# Mutational analysis of a nanobody against a bacterial DUF35 protein

## Starting design

The starting design is a 118-residue nanobody (VHH) that meets its target, a bacterial DUF35 domain-containing protein, with all three CDR loops and part of its framework. All structures and binding effects here come from computation, not measurement.

Target sequence: MDRHPHPESREAVSREETTLRVPFLLDVEYRYAVGQYGRRFFTELRDHARLMGVRCPECERVYVPPRPVCGICYHELHEWVEVGPEGTIVGWTVVRIPFIDPMTGEQRPVPYGFAIIRLDGAATSLYHFLDETDERKIRVGQRVRAVFREKREGSLRDILHFRLLEE

Starting binder: QVQLVESGGGLVQPGGSLRLSCVDSRSISSNVLMNWYRQAPGKERELVAALLDNGNANYADSVKGRFTISRDNAKNTVYLQMRDLKPEDTAVYYCNLILMEGGEEGPWGQGTQVTVSS

Modelled complex:
Amino acid sequence: MDRHPHPESREAVSREETTLRVPFLLDVEYRYAVGQYGRRFFTELRDHARLMGVRCPECERVYVPPRPVCGICYHELHEWVEVGPEGTIVGWTVVRIPFIDPMTGEQRPVPYGFAIIRLDGAATSLYHFLDETDERKIRVGQRVRAVFREKREGSLRDILHFRLLEE
Amino acid sequence: QVQLVESGGGLVQPGGSLRLSCVDSRSISSNVLMNWYRQAPGKERELVAALLDNGNANYADSVKGRFTISRDNAKNTVYLQMRDLKPEDTAVYYCNLILMEGGEEGPWGQGTQVTVSS
């Protein structure tokens, strides 16, 4: 994609379009598929419907999806902890312009809700779908819970969406 | 490494206005979610406003209509314009960011104190 490094081109203008980078971030699953950290994360999600992160022994930040090295302390990470399945919306939008999912080649029907969610216990946030599209019902700071598919295949799609919680 | 510096707080009477600033030390952080949080004495830190990279802004119900989040990418600065301030808005205000790659948040800064009292 970025084989032409002139950011003041038409590509730089496209970067400023109103499109949220929501489908782009779901691509992260593929990058973790071959490592031991990705393998365990997706196995735990597939087999047990639970979300796992890794904790830094020094700063205590918990990374989800898990990664081998702390981004702050550069310490190697070995302590696995469960995060969520509840979390808090830290940003959201309702997507109304169709976008082809780069991971699947599918086009999710619009409109759909999408959010940046900090799972309880995590120092990082995940991007995922909401079960709500009515903008009057979605608020930053709102509590949510992951809803897992019954048949899971070992990807972030094993989370069907995040459900808004009352109160 | 991320370093966020908040400023613009102070003492103000009810009904007054303040504009908070948050400077992002990284000059290329155009792909982030920028947030404002606040923490009143004895309370948990709460999310106040979020600015998505597409320009959409989200607000907590307690501040909707009174606070406006915005950014100036040329200055690597995010603003929180606060109007019609109330005593309940008294808190230390913090900015934060979430990197689109990996969802990492920067460390918390010192914050800036806003005190609303008659």

Numbering is sequential along each chain, not by an antibody scheme. Binder L33, L47 and I98 gather around V90, on a strand of the target. CDR2 lies against the neighbouring target residues G91 to T93, while CDR3 reaches target S125, Y127 and a group of arginines. Each step mutates the incumbent, the best design so far, and is compared with it.

## CDR2 and CDR3 contacts

In this model, N58G appears to leave the binder far worse at binding the target. In CDR2, N58 hydrogen-bonds to the backbone of target W92 and packs against W92 and V140. Glycine has no side chain for either role, and no reliable pose emerges.

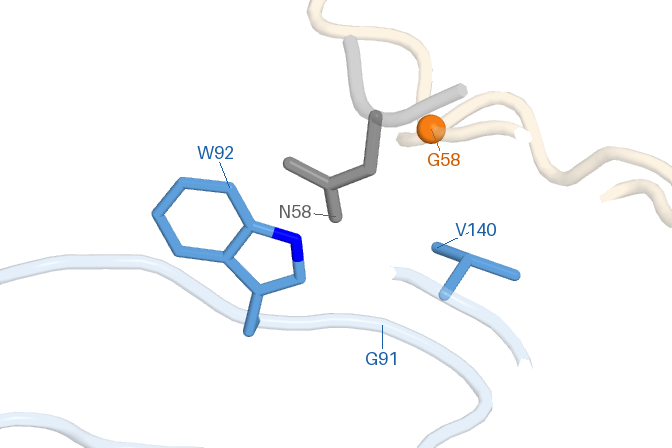
N58G beside target G91, W92 and V140, with the old side chain in gray, the new in orange and target residues in blue. Only one of the repeated predictions is pictured each time, with dashes for its possible hydrogen bonds; the text counts only contacts that most of the models share.

D53P is predicted to improve binding, and it becomes the incumbent. This CDR2 position trades a salt bridge with target R21 for packing against target F24 and L25, and binder L52, N54 and M100 also reach F24. Proline plausibly suits this nonpolar patch and may stiffen the loop.

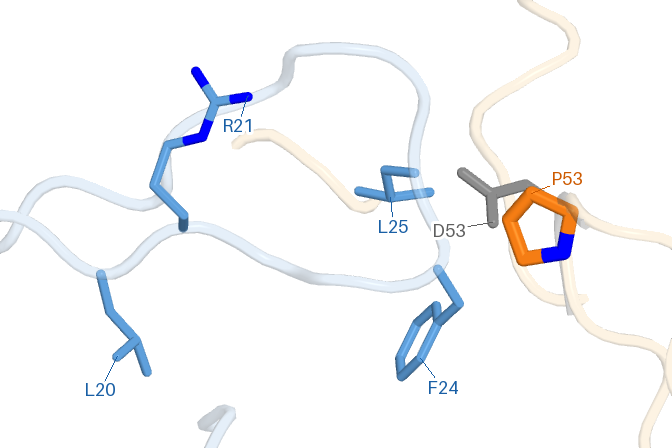
D53P with target L20, R21, F24 and L25.

In CDR3, G102M is expected to make a worse binder. Glycine grazes target Y30 and S125, whereas methionine only brushes target R67, and binder P53 loses target L25. A nonpolar chain presumably has little to offer that charged neighbour.

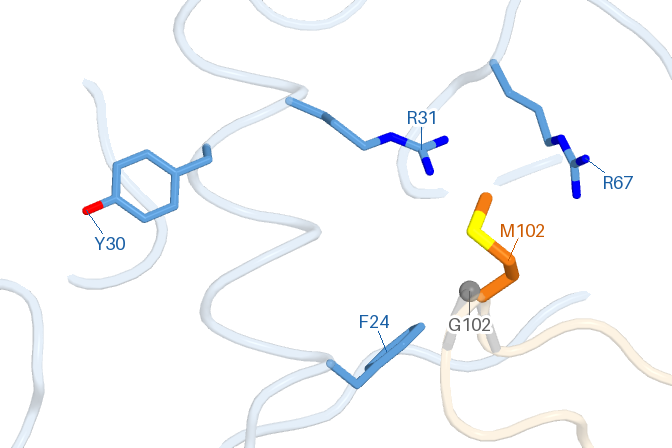
G102M with target Y30, R31 and R67.

N96L appears to strengthen modelled binding and is carried forward. At the base of CDR3, asparagine has no stable target contact and leucine merely grazes target R118. Binder L33 regains packing on target V90 and L99 gains a backbone hydrogen bond to target Y127, while the contacts of binder L52, N54 and M100 with target F24 go. Any benefit seems indirect.

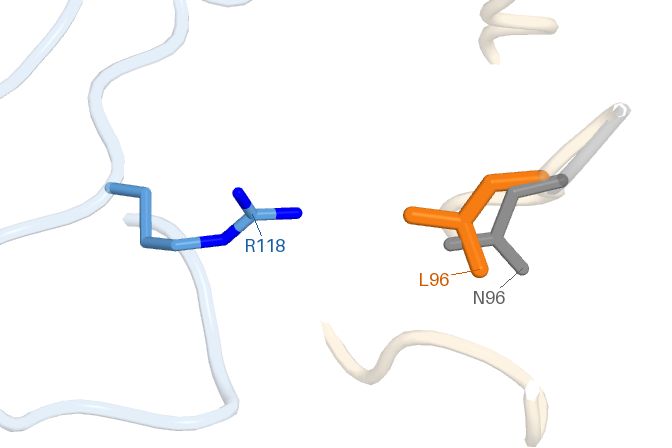
N96L beside target R118.

G103L is predicted to impair binding severely. G103 in CDR3 forms a backbone-to-backbone hydrogen bond with target S125. Leucine instead lies against target F41, P65, L126 and L156 in a different pose, suggesting that the original arrangement cannot accommodate it.

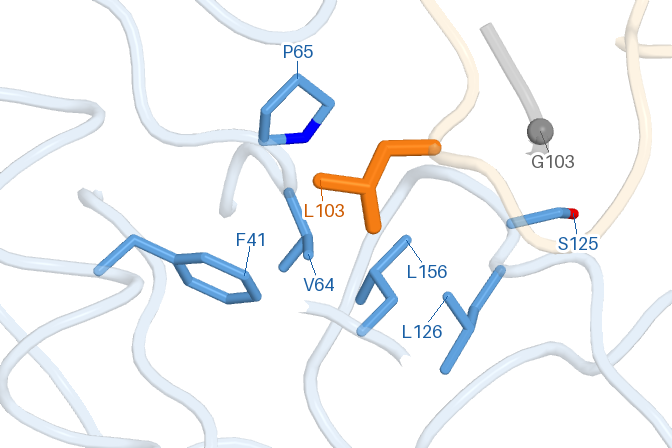
Overlay for G103L, with target F41, P65, S125, L126 and L156.

## Around target V90 and V140

At the end of CDR2, Y59D is predicted to be a neutral change, and it is not kept. Both side chains only skim target R139 and V140, so the added negative charge forms no salt bridge.

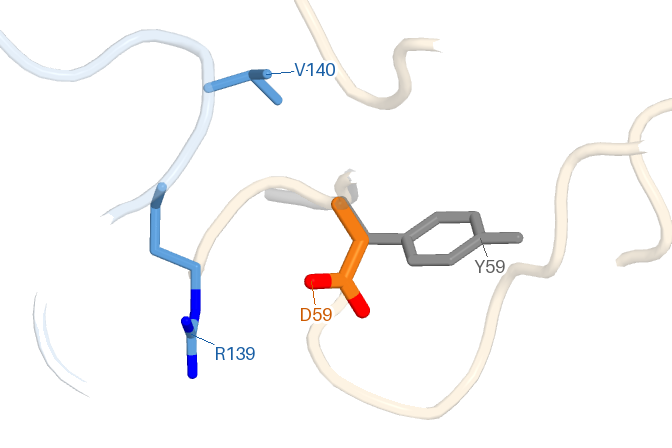
Y59D beside target R139 and V140.

In this model, N35F/I98V appears to leave the binder far worse, with no dependable pose. In the incumbent, N35 of CDR1 hydrogen-bonds to the backbone of target V90, and I98 of CDR3 packs on the same residue. Phenylalanine cannot make that bond and valine has less reach, but the step does not separate their effects.

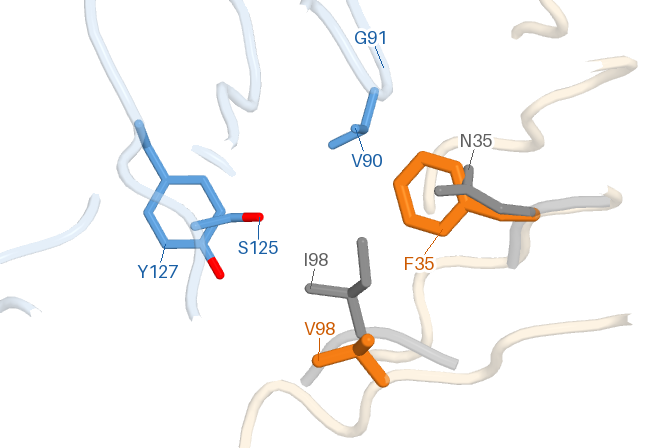
Overlay for N35F/I98V, with target V90, G91, S125 and Y127.

## The target's N-terminal loop and arginines

N54D/G102D is predicted to improve binding, and the pair joins the incumbent. In CDR2, N54 has no steady contact, whereas D54 packs on target T18 and T19 and pairs its backbone with that of T18. D102 turns a glancing contact into a salt bridge with target R67, the arginine that methionine only brushed. Binder L52 and M100 also settle on target L20, and E101 gains a backbone hydrogen bond to target R31. Neither mutation can be credited alone.

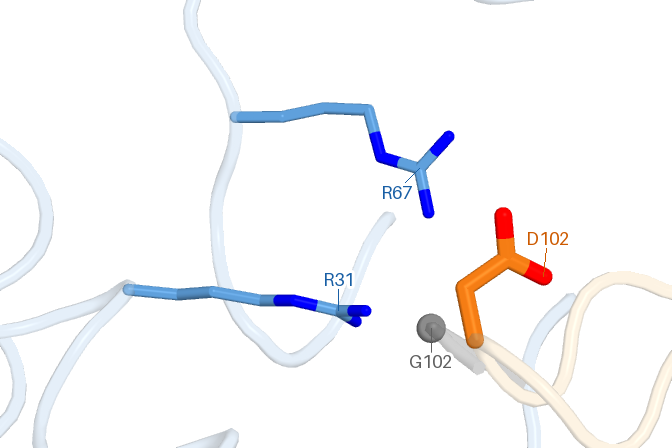
G102D with target R31 and R67.

Within CDR2, D54L/N58V is expected to give a far worse binder, and its placement is uncertain. The pair replaces both the aspartate on target T18 and T19 and the asparagine bonded to target W92. Valine, like glycine, cannot supply that side-chain hydrogen bond, though D54L may contribute too.

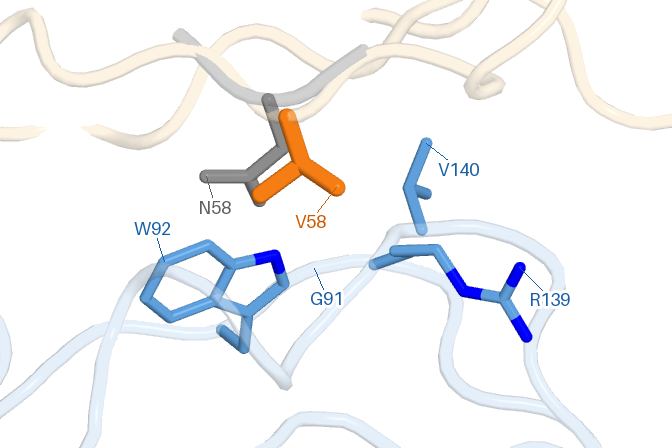
Overlay for N58V, with target G91, W92, R139 and V140.

S30D/L52G appears to weaken modelled binding greatly, leaving no reliable pose. S30 in CDR1 lies at the edge of target E17, where aspartate could be repelled, and glycine removes the packing of L52 on target L20. Either could be responsible.

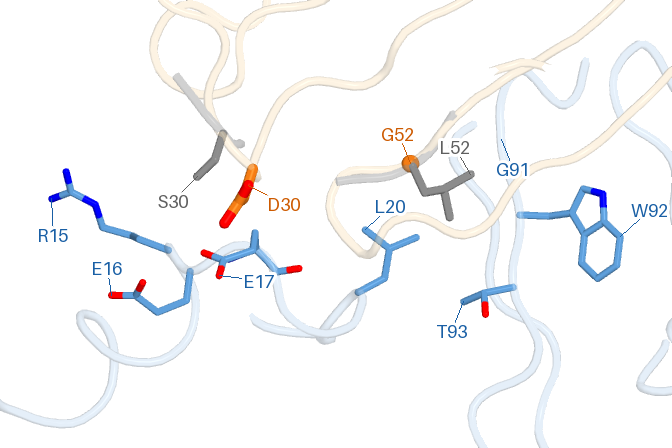
Overlay for S30D/L52G, with target E16, E17, L20 and W92.

Y59K/E105L is predicted to impair binding severely, and the binder cannot be placed with confidence. E105 in CDR3 forms a salt bridge with target R118, packs on A123 and makes a backbone hydrogen bond to R61. Losing its charge is the likelier cause, since position 59 is peripheral and tolerates aspartate, although lysine there could repel target R139.

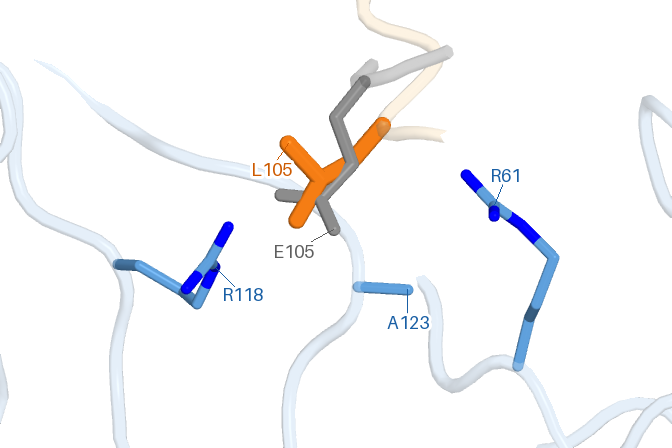
Overlay for E105L, with target R61, R118 and A123.

## Along CDR3

At the contact with target S125, G103A is expected to make a far worse binder. Alanine keeps the backbone hydrogen bond and adds packing on target S125 and Y127, but binder L52 and M100 lose target L20, and E101 loses target R31. The contacts do not fully explain so large a drop. Together with G103L, it suggests that the loop needs glycine's small size or backbone freedom.

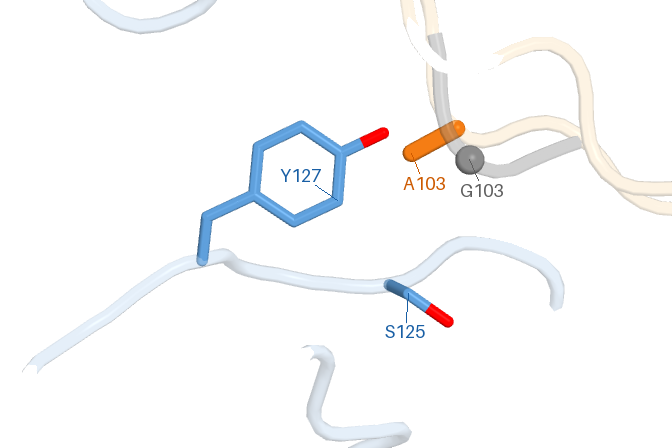
G103A with target S125 and Y127.

In this model, L96F appears to leave the binder worse at binding. Phenylalanine grazes target R118 just as leucine does, while binder L52 and M100 lose target L20, and D54 loses target T19. The larger ring may shift the loops indirectly, but its own contacts offer no explanation.

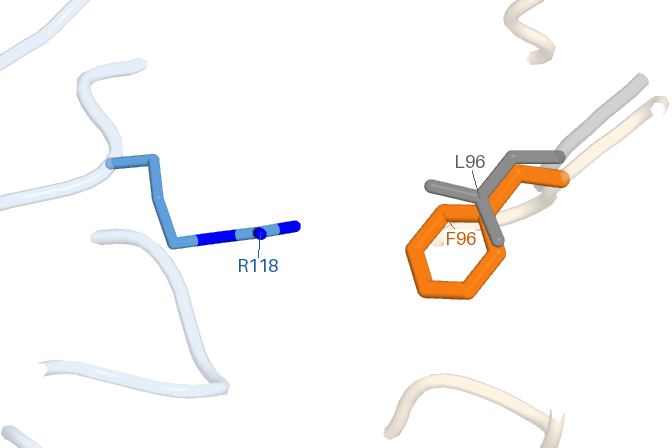
L96F beside target R118.

L99I/E104L is predicted to impair binding greatly. L99 only brushes target Y127, and isoleucine makes no lasting contact. E104 forms salt bridges with target R61 and R67 and both packs on and hydrogen-bonds to target Y63. L104 instead sits against target F41, P65, L126 and L156 in a changed pose, as L103 does. Losing the glutamate is the more plausible cause, though it is not tested alone.

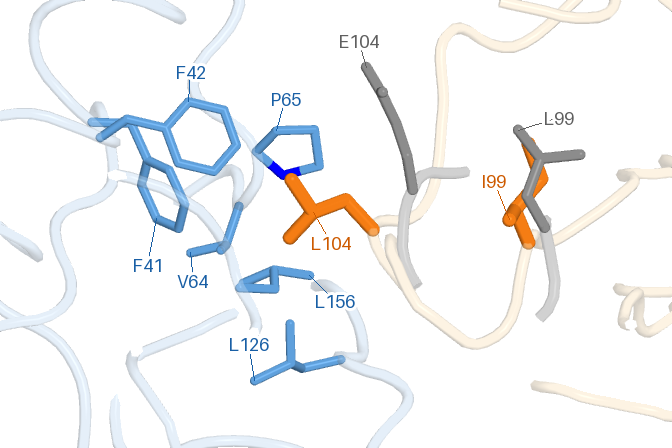
Overlay for L99I/E104L, with target F41, P65, L126 and L156.

Nearby, E101S is expected to be a neutral change, and the incumbent stands. E101 bonds to target R31 through its backbone, while serine just touches target Y127, so the charge seems dispensable. Binder L52 and M100 again lose target L20, here without a predicted penalty, so that loss alone is unlikely to explain the G103A and L96F results.

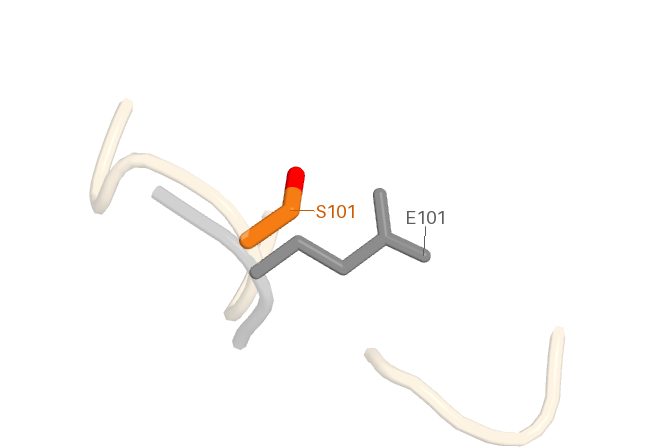
Close-up of E101S, with no target residue near enough to be drawn.

## Contacts with target L20 and V90

P53L appears to leave modelled binding far weaker. Proline packs on target L20, whereas leucine finds no steady partner. Binder L52, L33 and L47 also lose target L20, G91 and G141, respectively. Proline's advantage therefore seems to lie in its shape or backbone constraint more than in hydrophobicity.

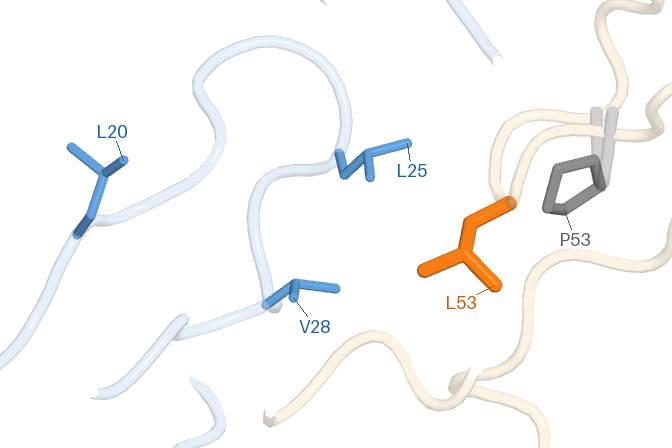
P53L with target L20, L25 and V28.

N35M is predicted to impair binding severely, and no trustworthy pose remains. Methionine cannot replace the asparagine's hydrogen bond to the backbone of target V90. This single mutation suggests that N35F could by itself account for the N35F/I98V result.

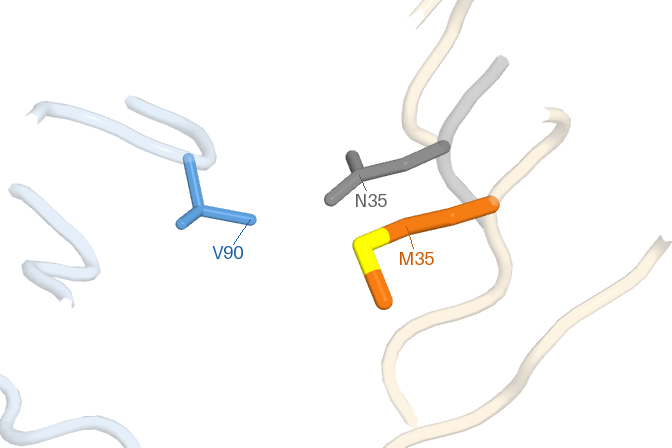
N35M beside target V90.

## The resulting interface

The best design overall carries D53P/N54D/N96L/G102D. It is predicted to bind far better than the starting design, with a confidently modelled interface.

Final binder: QVQLVESGGGLVQPGGSLRLSCVDSRSISSNVLMNWYRQAPGKERELVAALLPDGNANYADSVKGRFTISRDNAKNTVYLQMRDLKPEDTAVYYCLLILMEDGEEGPWGQGTQVTVSS

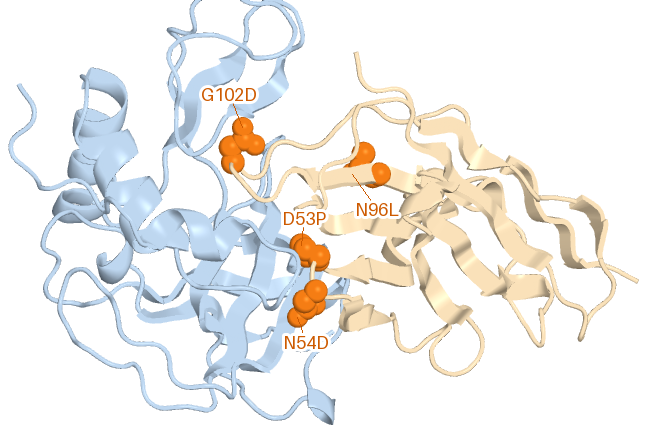
The final complex, with the target in pale blue, the binder in pale orange and side chains that differ from the start as orange spheres.

The predictions favor a binder that covers target V90 with aliphatic side chains (L33, L47 and I98) and hydrogen-bonds to the backbone of target V90 and W92 through N35 and N58. They favor proline at binder position 53, which joins L52 and M100 on target L20, and a medium-sized leucine at 96. Acidic residues at binder positions 102, 104 and 105 complement target R61, R67 and R118, and D54 lies along target T18 and T19, although the evidence for these comes from paired mutations. Binder position 103 is best left as glycine against target S125.

The changes to avoid are removing either asparagine, adding any side chain at 103, putting leucine at 53 or an aromatic ring at 96, and placing nonpolar residues where CDR3 meets the arginines. Binder positions 59 and 101 each tolerate the one substitution tested alone and seem the most open to variation.